The starting design was a nanobody of 117 residues, and its target was a DUF433 domain-containing protein from an Acidobacteriota bacterium.

The target sequence: MATAAKVVYSHITKQPGVRGGKACIDDTRISVVDVVALLKQGLGDQQIVERYPSLNLAQVHAAISYYYENREELEADLAEDDSAEAEHERRRAEYLSRRTR

The starting design: QVQLVESGGGLVQSGDSLRLSCTASGRLSSFGLVGWYRQAPGKRRELVADITNRGNTLYADSVKGRFTISRDNTKDTVYLQMNSLKPEDTAVYYCNARRVTTDEEYWGKGTQVTVSS

Folding the sequences together gives this model.
């Protein structure tokens, strides 16, 4: 059996203090999810570059590729963050109501 | 299976500061809600502080203004900066991580903080 060498292009980083460690594009603060949100709204790759002019098409497509390779994880993380904010708000309200004195 | 390991506890004098750290063996960012709890002898475990991935916090009234919680998901670590410590802060401090969507919850083994007068 023959094994092919892969050529991998990566523009995706996770950096301390940048968007809470979320997957972002190179040294920018633009996250993979920011790009994908525009894609889900029906914008094409050139329209996404118009919205984020610091990005080029290679970076936009790297973000889209990263999303599809990691879709389950990224969608789970988004759902988790939404659920955690809702739960935190409920706990905050309950705590304050029981500790007013 | 995720393990939480606390560090930074110890014996200090009233008015001192300590910084607790808690490192997760897995992706801390997958836990939307993380926090610190404490239990003094003969008392129930109580919330000290918690924090979401988006940075929203809740503090117990007894520590508000003195303690600061933070999280660094790139190091899978949550911190508790404890300033102006009082003898009443003496307790075992436990790290907690919750994944709300799956109702998973993990606890560390705890670290002792003792504040002498």
């Amino acid at each position: 059996m023959a094994t092919a060498a892969k050529v991998v292009y990566s523009h995706i980083t996770k950096q301390p203090g940048v968007r809470g460690g979320k997957a972002c594009i190179d040294d920018t603060r633009i996250s993979v999810v920011d790009v994908v949100a525009l894609l889900k709204q029906g914008l094409g790759d050139q329209q996404i570059v118009e919205r984020y002019p610091s990005l080029n098409l290679a970076q936009v497509h790297a973000a889209i590729s990263y999303y599809y390779e990691n879709r389950e994880e990224l969608e789970a993380d988004l759902a988790e963050d939404d659920s955690a904010e809702a739960e935190h708000e409920r706990r905050r309200a309950e705590y304050l109501s029981r500790r007013t004195r | 299976q995720v393990q939480l390991v606390e560090s930074g506890g110890g014996l200090v004098q009233s008015g001192d500061s300590l910084r607790l750290s808690c490192t997760a063996s897995g992706r801390l960012s997958s836990f939307g809600l993380v926090g610190w709890y404490r239990q003094a002898p003969g008392k129930r475990r109580e919330l000290v502080a918690d924090i979401t991935n988006r940075g929203n916090t809740l503090y117990a009234d007894s520590v508000k203004g003195r303690f600061t919680i933070s999280r660094d998901n790139t190091k899978d670590t949550v911190y508790l900066q404890m300033n102006s410590l009082k003898p009443e802060d003496t307790a075992v401090y436990y790290c907690n991580a919750r994944r709300v969507t799956t109702d998973e919850e993990y606890w560390g083994k705890g670290t002792q903080v003792t504040v002498s007068s």

Every structure and binding outcome here was predicted by computer, not measured. We will number residues sequentially along each chain, without an antibody scheme.

The binder lay along a helical stretch of the target, acidic from E73 to E87 and then basic at R91 and R92. In CDR1, R27 paired with the target's E73 and D77. In CDR2, R54 formed a salt bridge with the target's D82, and D50 formed one with its R91. The binder's G32, together with V100 and T101 in CDR3, made backbone hydrogen bonds to the target's E80. Each mutant was built on the best design so far, and its changes were dropped unless it took over that place.

## Mutant 1

The predicted outcome of R54L and N56D was a large loss of binding. In CDR2, R54 had paired with the target's D82, and N56 had hydrogen-bonded to its E85. No reliable pose emerged, but removing a positive charge while adding a negative one probably suited this acidic patch poorly.

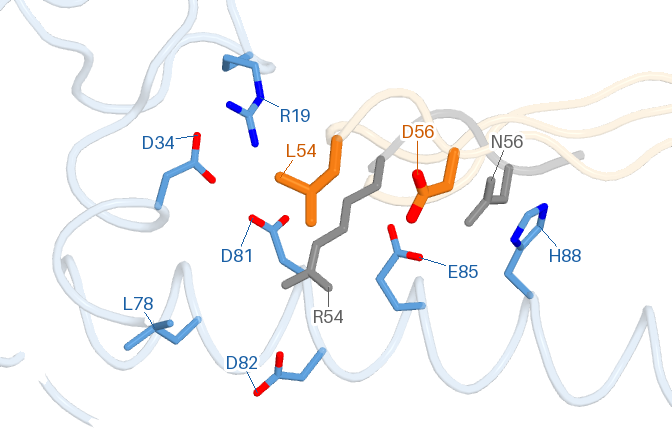
R54L and N56D near the target's D81, D82 and E85, with old side chains gray, new ones orange and target residues blue. In every panel, a dashed line is a polar contact in that particular model; the text follows the consensus of the predictions, so the two can differ.

## Mutant 2

The D50N, R54N mutant was predicted to bind far more weakly than the starting design. It could not be placed with confidence. Both changes neutralized CDR2 charges, so losing the salt bridges to the target's R91 and D82 was a plausible cause.

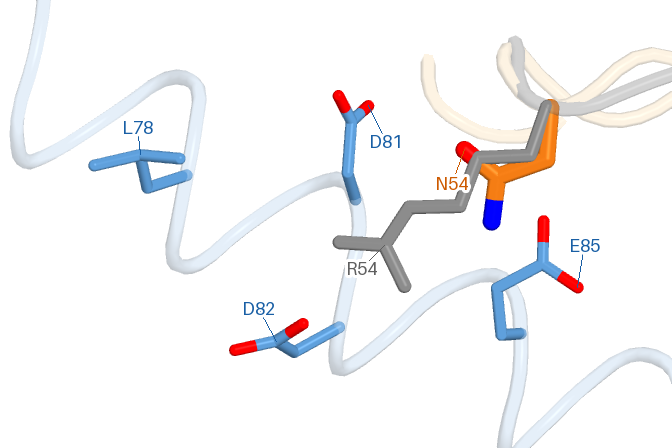
R54N laid onto the earlier pose, near the target's D81, D82 and E85.

## Mutant 3

Following F31K, G32D, T57N and V100N, the target was predicted to be bound far less well. With no dependable pose, we can only infer why. G32D put an acid where the binder's backbone had met the target's E80, and V100N made polar a side chain that had rested against the target's S83 and A84.

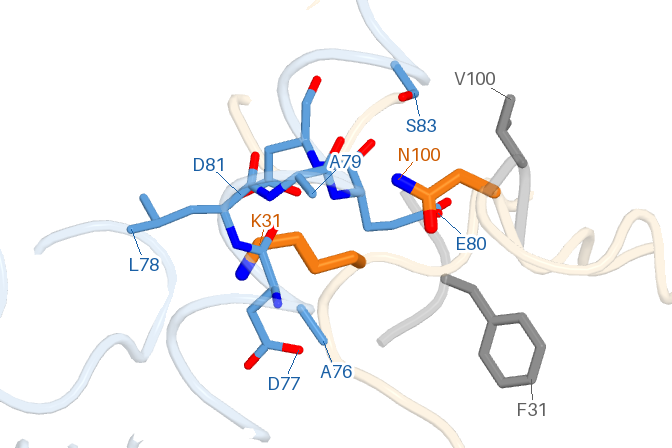
V100N and F31K laid onto the earlier pose, near the target's D77, E80 and S83.

## Mutant 4

As a result of T101A and D103K, predicted affinity was neither gained nor lost, and the starting design stayed. In CDR3, alanine gave up the threonine's side-chain contacts but kept the backbone hydrogen bond to the target's E80, perhaps the part that mattered more. Whichever charge it carried, binder position 103 made no lasting contact with the target.

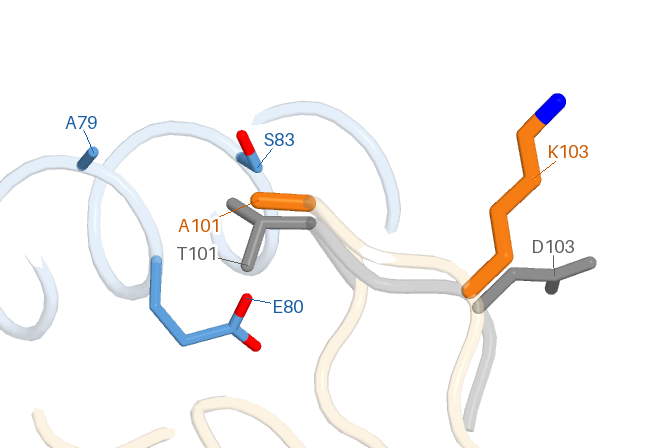
T101A and D103K, with the target's A79, E80 and S83.

## Mutant 5

The R27P, L33I, R98K mutant was expected to bind more avidly, and it became the best design so far. In CDR1, P27 left the target's E73 and D77 to lie against its R19, G20 and K22, a basic loop where arginine would probably be unwelcome. The binder's I33 touched the target's A84, E87, H88 and R91, whereas leucine had reached only R91. This packing may have outweighed a cost in CDR3, where K98 lost the salt bridge to the target's E87 and sat near its like-charged R91.

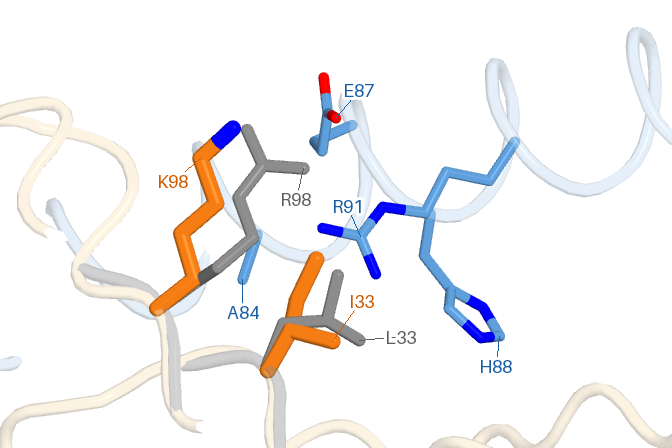
L33I and R98K near the target's A84, E87, H88 and R91, with the old binder laid onto the new pose.

## Mutant 6

One would have expected the F31T, N53V mutant to bind far more weakly than the best design so far. The binder's V53 still touched the target's D81 but could not hydrogen-bond to it, while position 31 remained marginal. The binder's G32 and V100 also lost their backbone bonds to the target's E80, suggesting that the disturbance had spread.

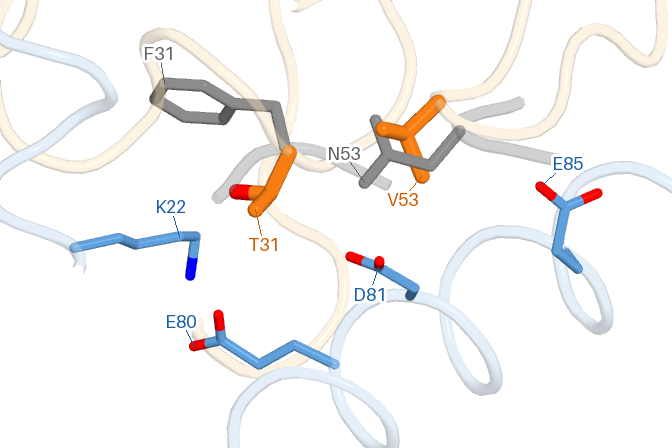
N53V and F31T, with the target's K22, E80, D81 and E85.

## Mutant 7

The computed outcome of S29H, R54Q, N56K and L58T was a loss of binding. The binder's K56 gained salt bridges to the target's E85 and E89, but Q54 lost the one to D82. The binder's H29 gave up a hydrogen bond to the target's R19, and T58 lacked leucine's packing against R91, R92 and Y95. The new charge pairs apparently could not cover those losses.

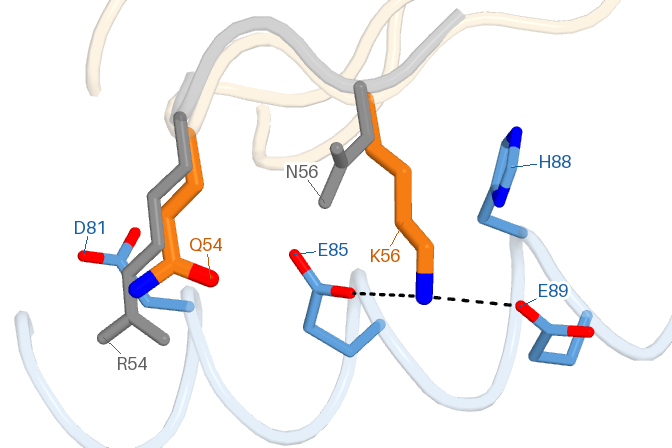
R54Q and N56K near the target's D81, E85 and E89, with the old binder laid onto the new pose.

## Mutant 8

The T52I, R54S, V100T mutant was predicted to show much weaker binding. Its pose was uncertain, but isoleucine lacked the hydroxyl that T52 had offered the target's E85, and serine could not replace the salt bridge from R54 to the target's D82. Either loss may have contributed, as may the added polarity at binder position 100.

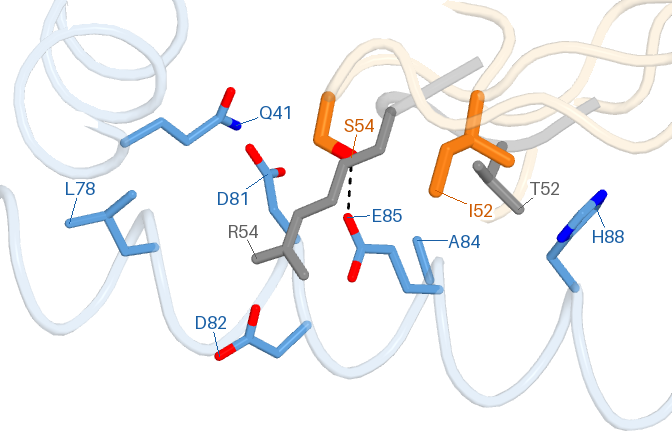
R54S and T52I, with the target's D82, E85 and H88.

## Mutant 9

Following T52S and R54N, the target was predicted to be bound less well. Both new CDR2 residues hydrogen-bonded to the target's E85, but the threonine's packing and the arginine's salt bridge to D82 were gone. Hydrogen bonds alone seemed a poor substitute.

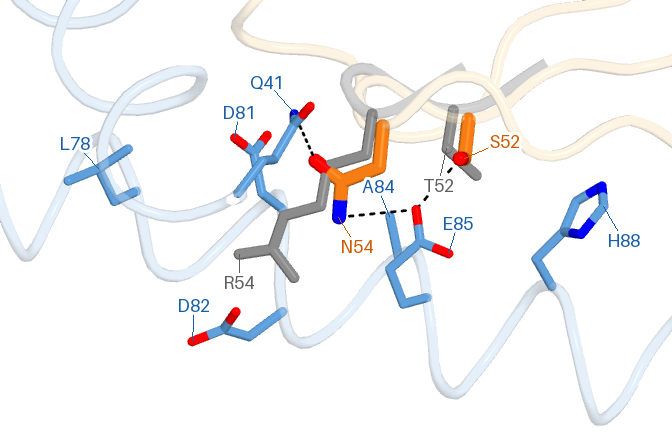
R54N and T52S, with the target's Q41, D82, E85 and H88.

## Mutant 10

As a result of G32I and V100I, much of the predicted affinity was lost, and no trustworthy pose remained. Both binder positions had brought their backbones up to the target's E80. Extra bulk, especially in place of glycine, may have prevented that close approach.

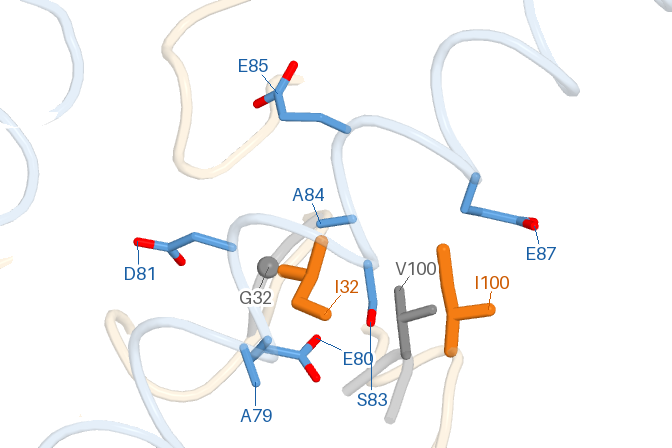
V100I and G32I laid onto the earlier pose, near the target's E80, S83 and A84.

## Mutant 11

The P27D, L58E mutant was modelled as binding more avidly, and both changes were carried forward. Where proline had only rested against the target's R19 and K22, D27 formed salt bridges with both. The binder's E58 traded leucine's contacts for packing against the target's H88. Matching the basic loop's charge was the likelier source of the gain, though the changes were not tested apart.

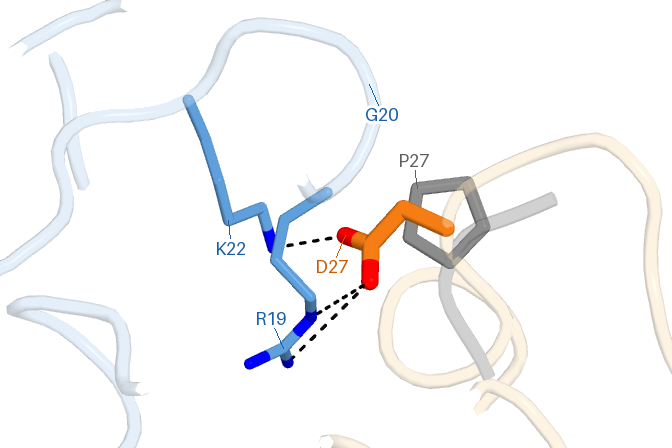
P27D beside the target's R19, G20 and K22.

## Mutant 12

One would have expected the I33D, D50S, R99Y mutant to bind far more weakly. The binder took a different pose, with Y99 against the target's R19 and R29, whereas R99 had lain against its E80. Putting an acid into the packing site of the binder's I33, while removing D50's salt bridge to the target's R91, may have undone the earlier fit.

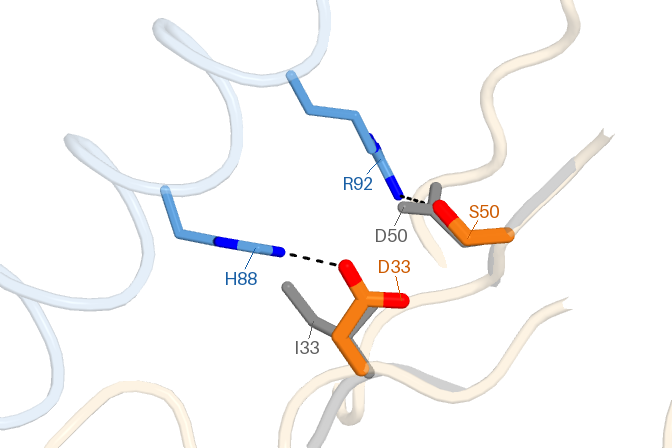
I33D and D50S near the target's H88 and R92, with the old binder laid onto the new pose.

## Mutant 13

The predicted outcome of D27E, F31Y and D50G was a loss of binding. The longer E27 kept the salt bridge to the target's R19 but not to K22, and the binder's Y31 only grazed the surface. Glycine gave up D50's bonds to the target's H88 and R91. The binder's E58 paired with R91 instead, apparently without making up the difference.

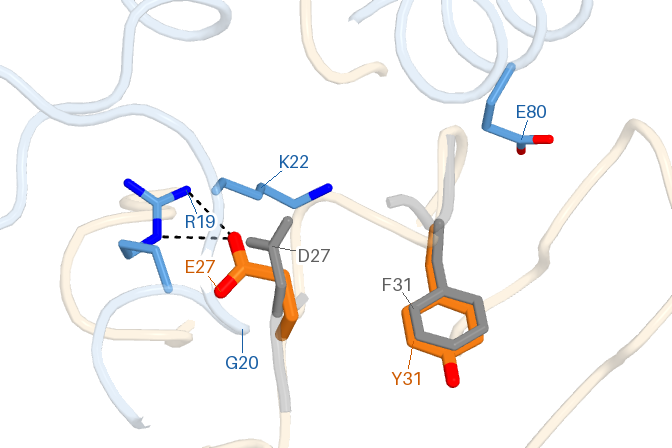
D27E and F31Y, with the target's R19, K22 and E80.

## Mutant 14

The D50L, T52Y, V100H mutant was predicted to bind more weakly than the best design so far. In CDR2, L50 lost the bonds to the target's H88 and R91, and Y52 lost the one to its E85. In CDR3, H100 added hydrogen bonds to the target's S83, but the CDR2 losses seemed to count for more.

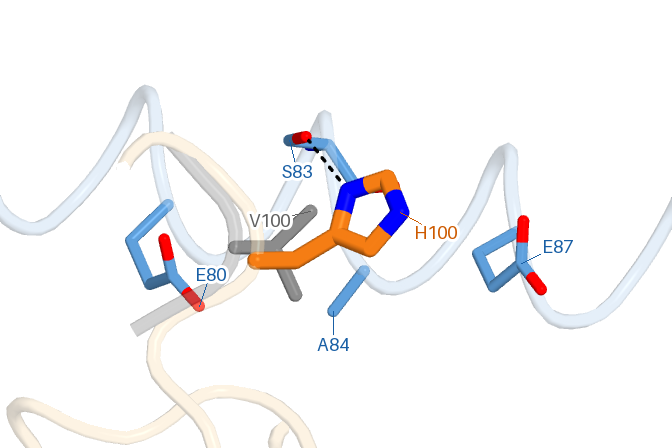
V100H beside the target's E80, S83, A84 and E87.

## Mutant 15

Following G32T, I33L, T52S and T101D, the target was expected to be bound far less well. No convincing pose was found. Threonine at binder position 32 may have crowded the backbone contact with the target's E80, and D101 may have repelled that same glutamate, to which T101 had hydrogen-bonded.

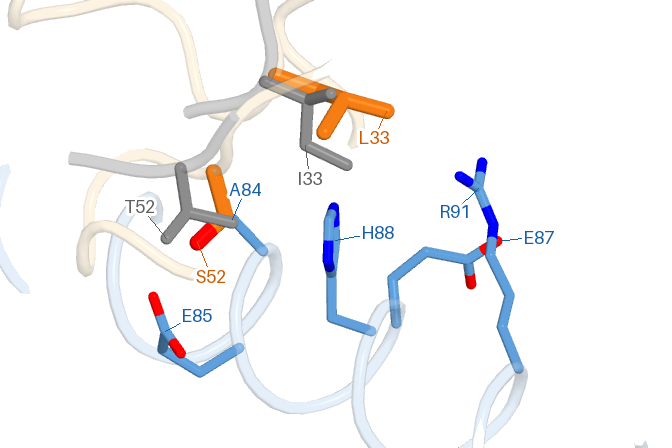
T52S and I33L laid onto the earlier pose, near the target's A84, E85 and H88.

## Mutant 16

As a result of S29R, S30R, N53H and N56D, predicted affinity was gained, making this the best design so far. The binder's R29 exchanged serine's hydrogen bonds to the target's R19 and K22 for salt bridges to its D34 and D81. The binder's R30 hardly made contact, and H53 touched the target's D81 without the old hydrogen bond.

The binder's D56 sat near the target's like-charged E85, yet bonded to its H88 and paired with its R92. We met N56D in the first mutant, but this time R54 was still present. The new salt bridges plausibly drove the gain, though no single change could be credited.

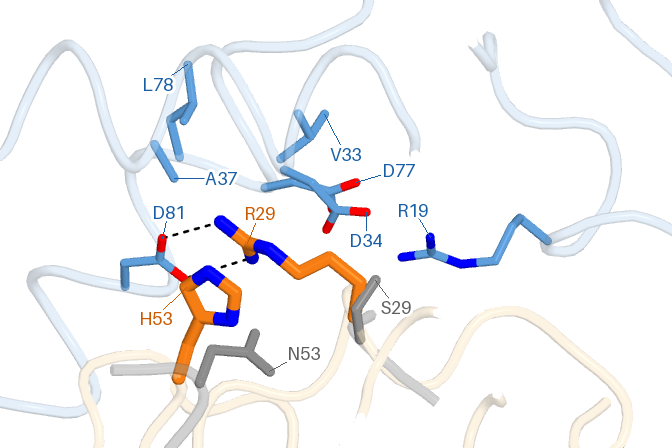
S29R and N53H, with the target's V33, D34 and D81.

## Mutant 17

The I33F, T57I, T101N mutant was predicted to bind far less avidly, and it had no reliable pose. Phenylalanine may have been too large for the place I33 had filled against the target's A84, E87 and H88. The binder's T57 had been peripheral, while N101 may have disturbed the contact with the target's E80.

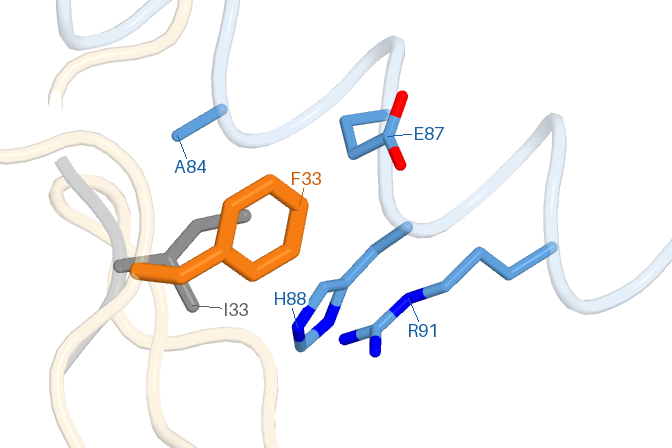
I33F laid onto the earlier pose, near the target's A84, E87, H88 and R91.

## Mutant 18

One would have expected the F31H, D50Q, V100Q mutant to bind much more weakly. The pose was too uncertain to show why. Neutral glutamine could not reproduce D50's salt bridge to the target's R91, and it probably fitted against the target's S83 and A84 less neatly than V100 had.

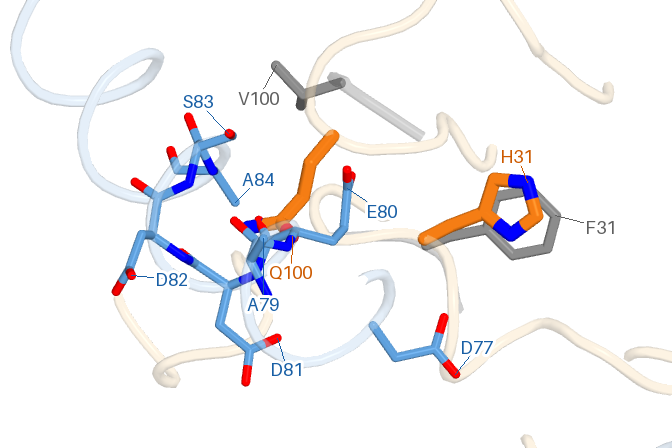
V100Q and F31H laid onto the earlier pose, near the target's E80, S83 and A84.

## What the predictions favored

The best design overall was mutant 16, with a confidently modelled interface and predicted binding far stronger than at the start. It carried R27D (by way of proline), S29R, S30R, L33I, N53H, N56D, L58E and R98K.

The final design: QVQLVESGGGLVQSGDSLRLSCTASGDLRRFGIVGWYRQAPGKRRELVADITHRGDTEYADSVKGRFTISRDNTKDTVYLQMNSLKPEDTAVYYCNAKRVTTDEEYWGKGTQVTVSS

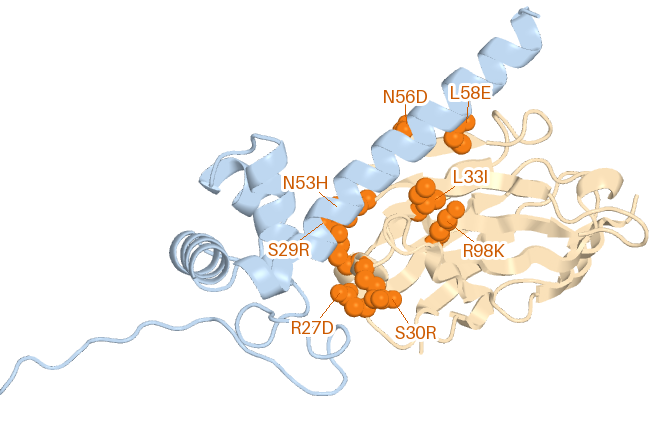
The whole final complex, with the target pale blue, the binder pale orange and the side chains that differ from the start as orange spheres.

So what did this target want? Changes always came in groups, so each lesson is an inference, but the predictions favored matching charge patch by patch. Arginines at binder positions 29 and 54 met the target's acidic D34, D81 and D82. The binder's D27 and framework D76 faced the target's basic R19, K22 and R29, while acids at binder positions 50, 56 and 58 met its H88, R91 and R92.

Between those patches, the predictions favored compact binder residues: isoleucine at 33 and valine at 100 for packing around the target's A84, threonine at 52 for a hydrogen bond to its E85, and glycine at 32, whose backbone joined those of 100 and 101 in holding its E80. What they counselled against was replacing the binder's D50 or R54, giving position 32 a side chain, or putting charge or extra bulk at 33 and 100.